Substitutions in a nanobody modelled against a SUKH-4 immunity protein

The target is a SUKH-4 immunity protein from Micromonosporaceae. Its site spans strands, loops and adjoining helices, and mixes aromatic and aliphatic side chains with charged ones. All structures and binding outcomes here are computational predictions, not measurements.

Target sequence: MNDHHGGAWTLHRSDDGGVLADLVVNGGDFPWLYARVDPREGLAEVRPLFVEELRLLDGIDEDVESWEHAYEAVRNAVTLRYPDGQEVPEFLLHIDGNEAWWRWSDEPFDEQNA

Starting binder, a 122-residue nanobody: EVQLLESGGGEVQPGGSLRLSCAASGFTLSSYIMSWYRQAPGKQREWVSVIYSSGYTLYAESVKGRFTISRDNAKNTLYLQMSSLRAEDTAVYYCTSFKWSPVLLLIAEEYWGQGTLVTVKP

Structure prediction before any mutation:
């Protein structure tokens, strides 16, 4: 029985697993979980990817392909981990300044589509 | 056919407790994201709590510490234990289920119960 559901998720660099940020959950409004970003060294390396995908998100109704490319770059650069350290299989994560919000699946999509 | 059937609503004094149940049929409850929503008269529907397939739970700030979401996978039933009830908790409570689309994590499947009324008397 899991009565605890707060705590820090972590953002990691895909290539070496290094921690880029702690995501300190401060709210939820399903389907979104919200957090403060506590940056670690290296987060600046990936911030431009998050800035670009958010910039393109405003026009997604007219140009979904540009946003998809920008978000793929995010997914290639980072992984998201639960508070217990396990990797989140699928996520849609936005970071703006020191705020983050995401939605996620506990199951890989290939298994969901089989 | 998918169905969600809420029960356990009723009238209660302030400070009281109720346990809501939601029996699911036509799907395996633990494969879905399960939520409670509520709607008070004249207000917009608001999210109350969610339990993910992994068992991870979240609560709206207005109910945190007073409400507990849980499930019994063997009975295919979702629960909401409500404690320290207040007048502002008066609402119709809805059991909901969601499953993600692979694309953009949009909601691909969504089911709603018909609701159960909770009234906290003055």
């Amino acid at each position: 029985m899991n009565d605890h559901h707060g705590g820090a998720w972590t953002l990691h660099r895909s290539d070496d697993g290094g921690v880029l940020a702690d995501l300190v959950v401060n709210g939820g409004d399903f389907p979104w979980l919200y957090a403060r970003v506590d940056p670690r060294e290296g987060l600046a390396e990936v911030r431009p990817l998050f800035v670009e995908e958010l910039r393109l998100l405003d026009g997604i109704d007219e140009d979904v392909e540009s946003w998809e490319h920008a978000y793929e770059a995010v997914r290639n650069a980072v992984t998201l981990r639960y508070p217990d350290g396990q990797e989140v299989p699928e996520f849609l994560l936005h970071i703006d300044g020191n705020e983050a919000w995401w939605r996620w699946s506990d199951e890989p999509f290939d298994e969901q589509n089989a | 056919e998918v169905q969600l059937l809420e029960s356990g609503g009723g009238e209660v004094q302030p400070g009281g407790s109720l346990r809501l149940s939601c029996a699911a049929s036509g799907f395996t409850l633990s494969s879905y994201i399960m939520s409670w929503y509520r709607q008070a008269p004249g207000k917009q529907r608001e999210w109350v709590s969610v339990i993910y397939s992994s068992g991870y739970t979240l609560y709206a700030e207005s109910v945190k510490g007073r409400f507990t979401i849980s499930r019994d996978n063997a009975k295919n039933t979702l629960y909401l234990q409500m404690s320290s009830l207040r007048a502002e908790d008066t609402a119709v409570y809805y059991c909901t289920s969601f499953k993600w689309s692979p694309v953009l994590l949009l909601i691909a499947e969504e089911y709603w119960g018909q609701g159960t009324l909770v009234t906290v008397k003055p």

Numbering is sequential along each chain and follows no antibody scheme. In the starting model, binder Ile33, Trp47, Val50, Tyr52, Phe98 and Trp100 gather around target Phe30. The binder's CDR2 loop reaches target His5, Trp9, Leu33, Trp104 and Asp106, while CDR3 lies against target Arg103 to Ser105 and nearby hydrophobic residues. Each mutant is made from and compared with the reference, meaning the best design so far, initially the starting binder.

1. Introducing Y56H brings a large decline in predicted binding. Binder Tyr56, in CDR2, rests against target His5, Trp9 and Trp104, whereas the mutant cannot be placed reliably on the target. The smaller, more polar imidazole probably covers this aromatic patch less well.

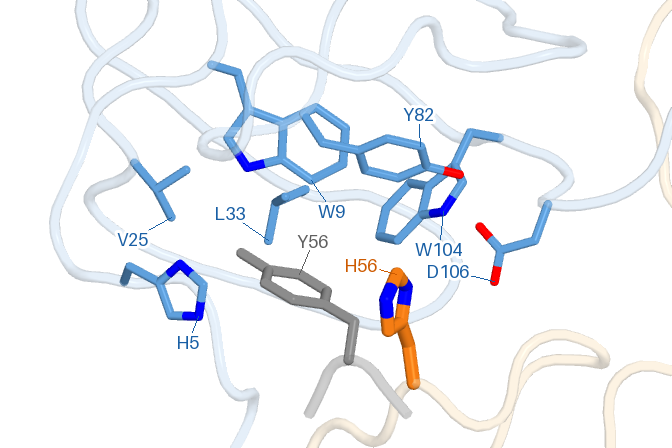
Y56H near target His5, Trp9 and Trp104, with the old side chain in gray, the new one in orange and target residues in blue. Throughout, dashed lines are the polar contacts of just the one model drawn; the text counts only contacts that most of the models share.

2. With Y52V+G55S+L105Y, the binder likely ranks far below the reference. Binder Tyr52 originally contacts target Phe30 and Trp104, and binder Gly55 grazes target Asn2. Binder Leu105 nestles among target Phe91, Leu92, Arg103, Trp104 and Phe109. The mutant has no dependable binding geometry, and no single substitution can be blamed.

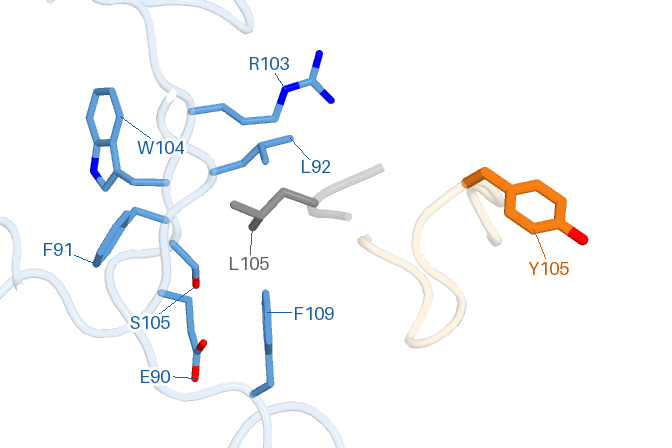
L105Y, overlaid on the reference pose, near target Phe91, Leu92, Arg103 and Phe109.

3. For Y52L, the computed verdict is a severely impaired binder. The tyrosine ring meets target Phe30 and Trp104, but leucine yields no credible complex. Hydrophobicity alone appears insufficient here, perhaps because a branched side chain fits these aromatic neighbours less well than a flat ring.

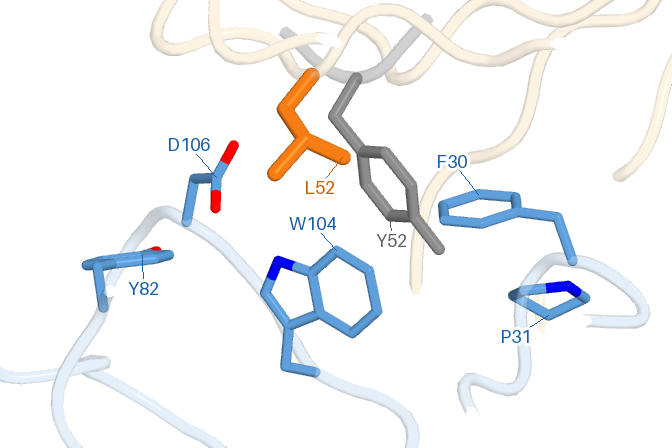
Y52L beside target Phe30, Pro31 and Trp104.

4. The S53N mutant is predicted to associate about as readily as the reference. Binder Ser53 only skims target Asp106 and Glu107, while asparagine lies against Asp106 and forms a backbone hydrogen bond with it. Elsewhere, binder Tyr56 gains target Leu33, and binder Trp47 loses target Gly28 and Asp29. These changes may cancel, and the substitution is not kept.

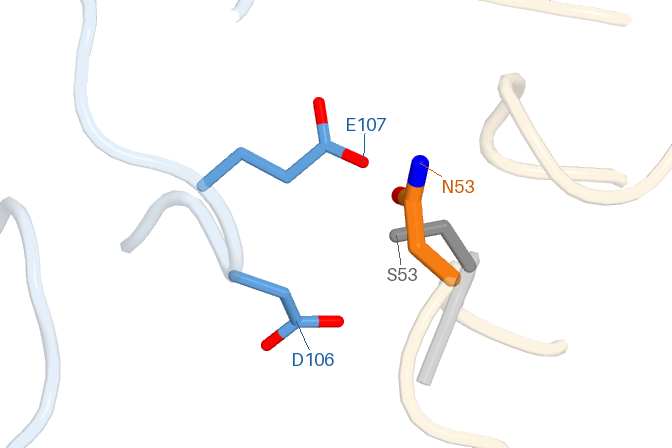
S53N beside target Asp106 and Glu107.

5. Introducing S53P improves predicted binding. Like serine, proline makes only glancing contact with target Asp106. Binder Tyr56 gains target Leu33, and binder Trp100 loses target Phe30. The direct contacts do not explain the gain, although proline's restricted backbone may steady CDR2 in a useful shape. This mutant becomes the reference.

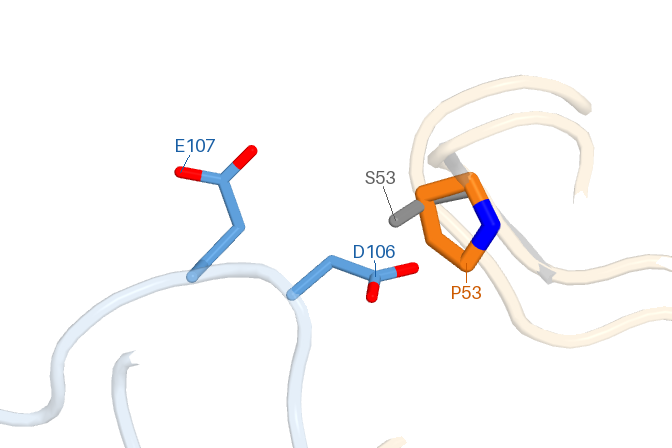
S53P near target Asp106 and Glu107.

6. With Y52H+Y56I+L105K, the binder is expected to rank far below the reference. Both binder tyrosines contact target Trp104 in the reference, and binder Leu105 occupies the patch around target Phe91 and Leu92. No reliable pose emerges for the mutant. A lysine charge in that hydrophobic patch, beside target Arg103, is plausibly costly, but its effect cannot be separated from the loss of the tyrosines.

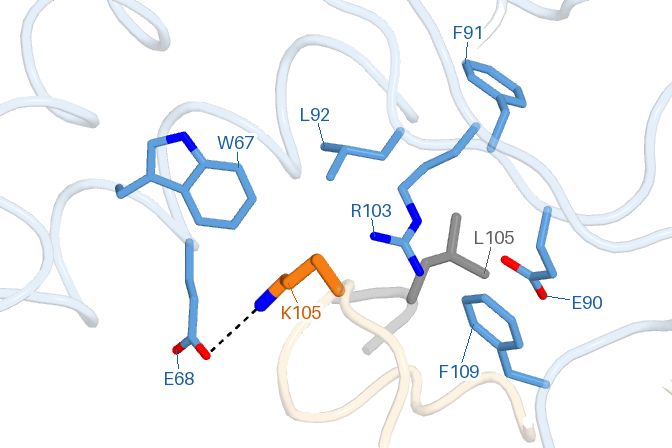
L105K among target Phe91, Leu92, Arg103 and Phe109.

7. For V50W, the modelled verdict is an impaired binder. Binder Val50 contacts only target Phe30, and tryptophan extends to target Gly28, Leu33 and Trp104 as well. However, binder Trp47 and Tyr52 lose target Phe30, and binder Tyr56 loses target Leu33. Although binder Trp100 regains target Phe30, the bulky indole seems to make its contacts at its neighbours' expense.

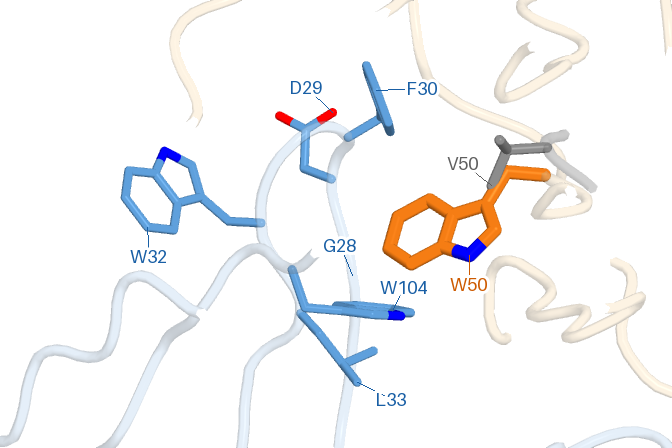
V50W near target Gly28, Phe30, Leu33 and Trp104.

8. The L58I mutant is predicted to associate more readily than the reference. Binder Leu58 touches target Gly28 and Leu33 in the reference, and isoleucine retains only Leu33. Meanwhile, binder Tyr56 gains a hydrogen bond to target Trp9, and binder Trp100 settles against target Trp104. Branching closer to the backbone may let these aromatic residues seat better. The mutant, carrying S53P+L58I, becomes the reference.

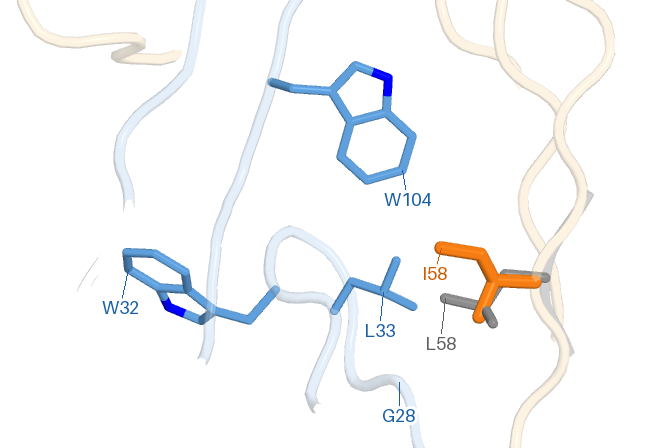
L58I near target Gly28, Leu33 and Trp104.

9. Introducing S35F causes a steep decline in predicted binding. Binder Ser35, in CDR1, just reaches target Phe30, and the phenylalanine mutant has no trustworthy placement. A large, rigid ring probably overfills the space beside that target residue.

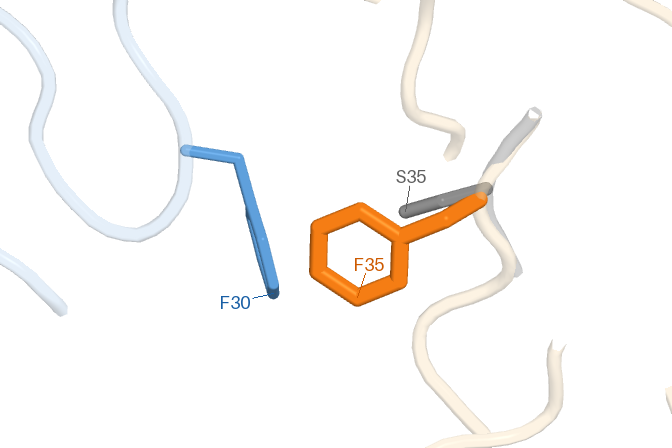
S35F, overlaid on the reference pose, beside target Phe30.

10. With S101G, the binder likely ranks alongside the reference. Serine and glycine at this CDR3 position both merely brush target Phe109, and binder Trp100 loses its packing against target Trp104. The serine hydroxyl appears to contribute little. The reference is unchanged.

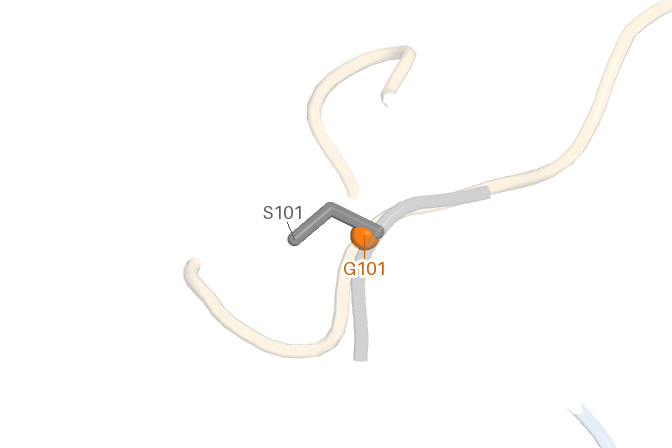
S101G, with no target residue close enough to be drawn.

11. For V50F, the computed verdict is a greatly impaired binder. Phenylalanine keeps valine's contact with target Phe30, but binder Trp47 and Tyr52 lose theirs, and Trp47 also leaves target Asp29. Both aromatic replacements therefore seem to disrupt the enclosure around target Phe30. Size alone does not explain why phenylalanine fares worse than tryptophan.

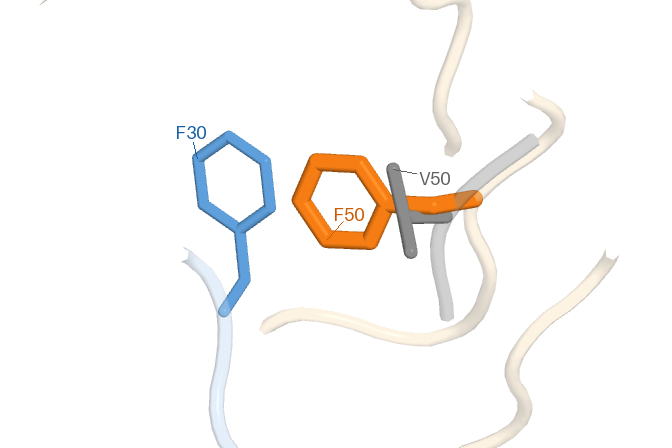
V50F beside target Phe30.

12. The Y56D mutant is predicted to associate far less readily than the reference. Binder Tyr56 now lies against target His4, Trp9, Leu33 and Trp104 and hydrogen-bonds to Trp9. Aspartate gives no convincing complex, presumably because a short, charged side chain can neither span this largely nonpolar surface nor easily shed its water there.

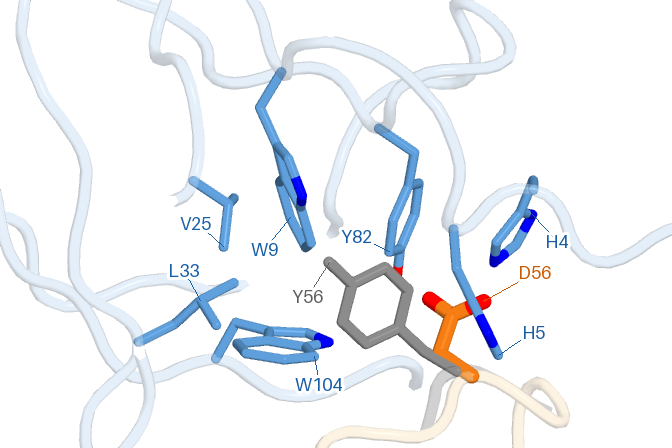
Y56D, overlaid on the reference pose, near target His4, Trp9, Leu33 and Trp104.

13. Introducing Y56W sharply reduces predicted binding. The tyrosine's packing and its hydrogen bond to target Trp9 give way to a complex too uncertain to interpret. Together with the histidine and aspartate results, this suggests that binder position 56 depends on tyrosine's particular shape, and possibly its hydroxyl, beyond simple aromaticity.

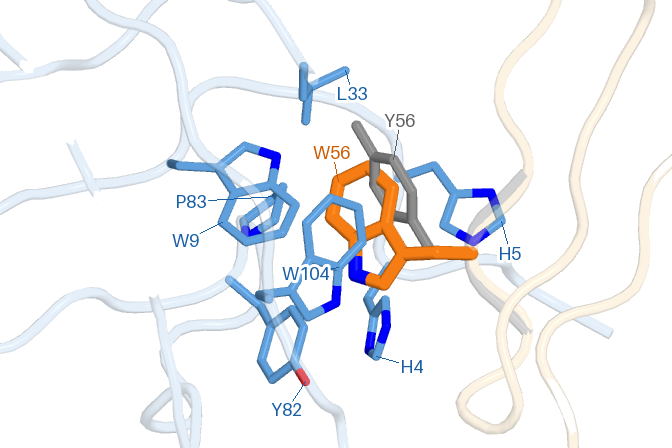
Y56W, overlaid on the reference pose, near target Trp9, Leu33, Tyr82 and Trp104.

14. With Y52H+S101N+E109K, the binder is expected to rank level with the reference. Binder His52 keeps target Trp104 but loses Phe30, and binder Asn101 closes on target Phe109. Binder Lys109 grazes target Ala114, where glutamate had no steady partner. The pose shifts, giving binder Lys99 a salt bridge to target Glu107 and binder Pro102 a backbone hydrogen bond to target Arg103, while binder Tyr56 loses its bond to target Trp9. Histidine's flat ring may partly replace tyrosine's, or the new contacts may offset a cost. The mutant is not carried forward.

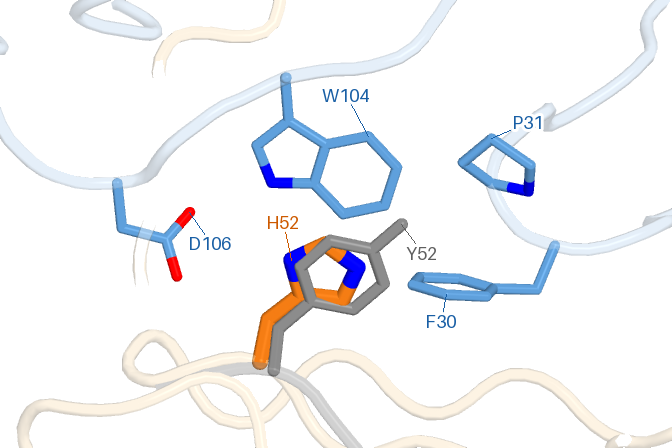
Y52H near target Phe30, Trp104 and Asp106.

15. For I58R, the modelled verdict is a much poorer binder. Binder Ile58 makes a nonpolar contact with target Leu33, and the arginine mutant cannot be positioned with confidence. A long, charged side chain probably suits this hydrophobic spot badly.

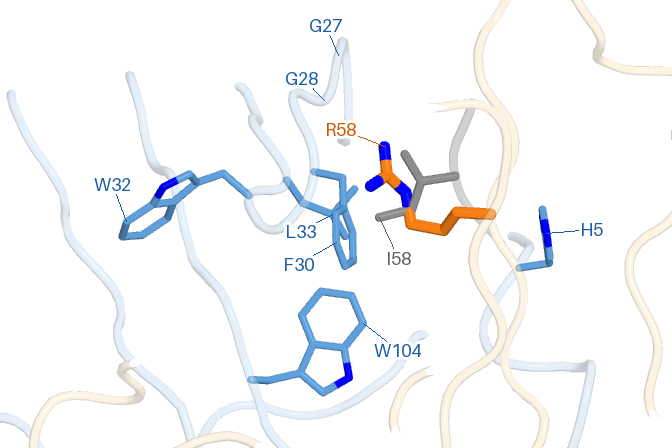
I58R near target Gly28, Phe30, Leu33 and Trp104.

16. The L104A mutant is predicted to associate about as readily as the reference. Binder Leu104 leans on target Trp67, whereas alanine only skims target Leu92, and binder Leu105 picks up target Ser105. The leucine's contact with target Trp67 thus seems dispensable or easily compensated. The reference keeps Leu104.

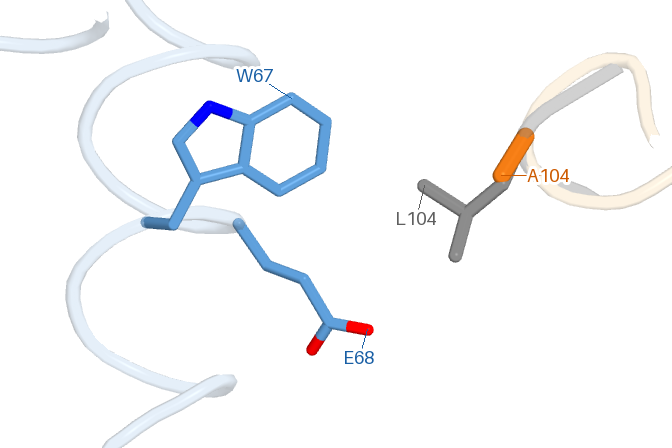
L104A near target Trp67 and Glu68.

17. Introducing S35L+P102S+L104F improves predicted binding. Binder Leu35 packs against target Phe30, which serine scarcely reaches, and may fit where the larger, rigid phenylalanine does not. Binder Ser102 largely gives up proline's contact with target Phe109, which binder Val103 takes over. Binder Phe104 keeps target Trp67, adds Glu68 and forms a backbone hydrogen bond to target Arg103. Binder Tyr52 and Trp100 lose packing against target Phe30 and Trp104, respectively. No substitution can be credited alone, and all three enter the reference.

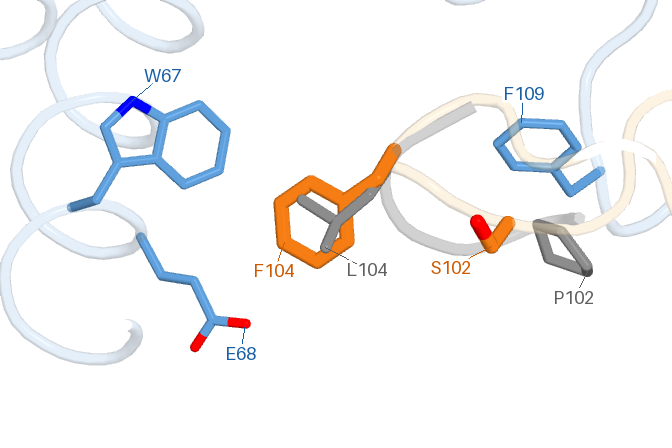
L104F and P102S near target Trp67, Glu68 and Phe109.

18. With F98L, the binder likely ranks on a par with the reference. Leucine preserves phenylalanine's contact with target Phe30, which binder Trp100 also regains. A hydrophobic side chain without a ring appears sufficient at binder position 98, but the substitution is not adopted.

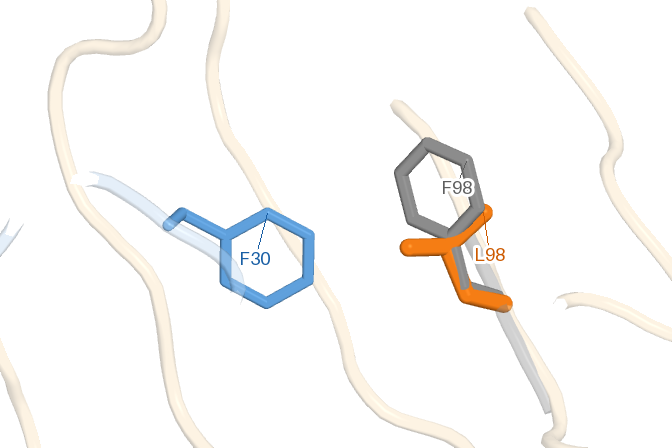
F98L beside target Phe30.

19. For P53H+T57D+W100H, the computed verdict is a severely impaired binder. Binder His53 adds contact with target Glu107 and a backbone hydrogen bond to target Asp106, while binder Asp57 loses threonine's hydrogen bond to target His4. Binder His100 retains only target Phe109, giving up tryptophan's contacts with target Pro31, Arg103 and Ser105 and its hydrogen bond to the target Trp104 backbone. Losing the broad indole is a plausible cause, though it is not tested alone.

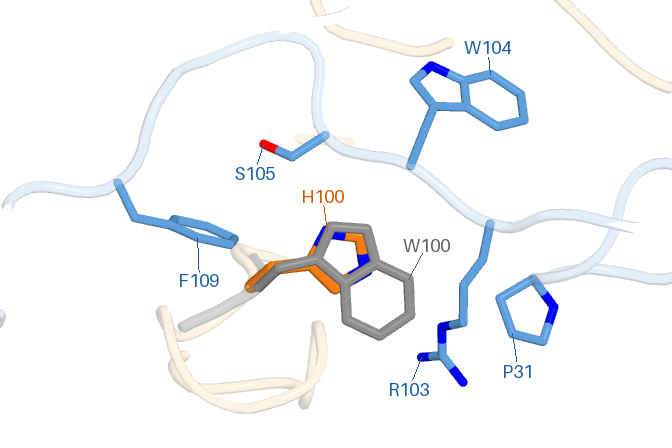
W100H near target Pro31, Arg103, Trp104, Ser105 and Phe109.

The best design overall is mutant 17, which carries S35L+S53P+L58I+P102S+L104F. It is predicted to bind far better than the starting nanobody, with moderate confidence in the modelled interface.

Final sequence: EVQLLESGGGEVQPGGSLRLSCAASGFTLSSYIMLWYRQAPGKQREWVSVIYPSGYTIYAESVKGRFTISRDNAKNTLYLQMSSLRAEDTAVYYCTSFKWSSVFLLIAEEYWGQGTLVTVKP

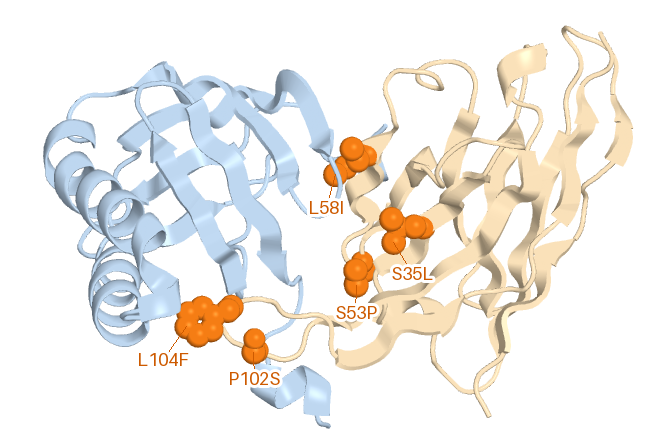
The whole final complex, with the target in pale blue, the binder in pale orange and side chains that differ from the start as orange spheres.

The predictions favor a binder that encloses target Phe30 with well-fitted hydrophobic side chains: Ile33, Leu35, a compact Val50, and phenylalanine or leucine at 98. In CDR2, they favor tyrosine at 56 against target Trp9, Leu33 and Trp104, a flat ring at 52 against target Trp104, proline at 53, and isoleucine at 58 beside target Leu33. Binder Ser54 and Thr57 supply hydrogen bonds to target Asp106 and His4, respectively.

In CDR3, the favored design keeps Trp100 along target Arg103 to Ser105 and Leu105 beside target Phe91 and Leu92, although neither binder residue is varied alone. Binder positions 101, 102 and 104 appear more permissive. The predictions argue against aromatic bulk at binder positions 35 and 50, aliphatic replacements at 52, arginine at 58 and every tested replacement of Tyr56. They favor side chains that preserve their neighbours' fit over those that simply reach more of the target.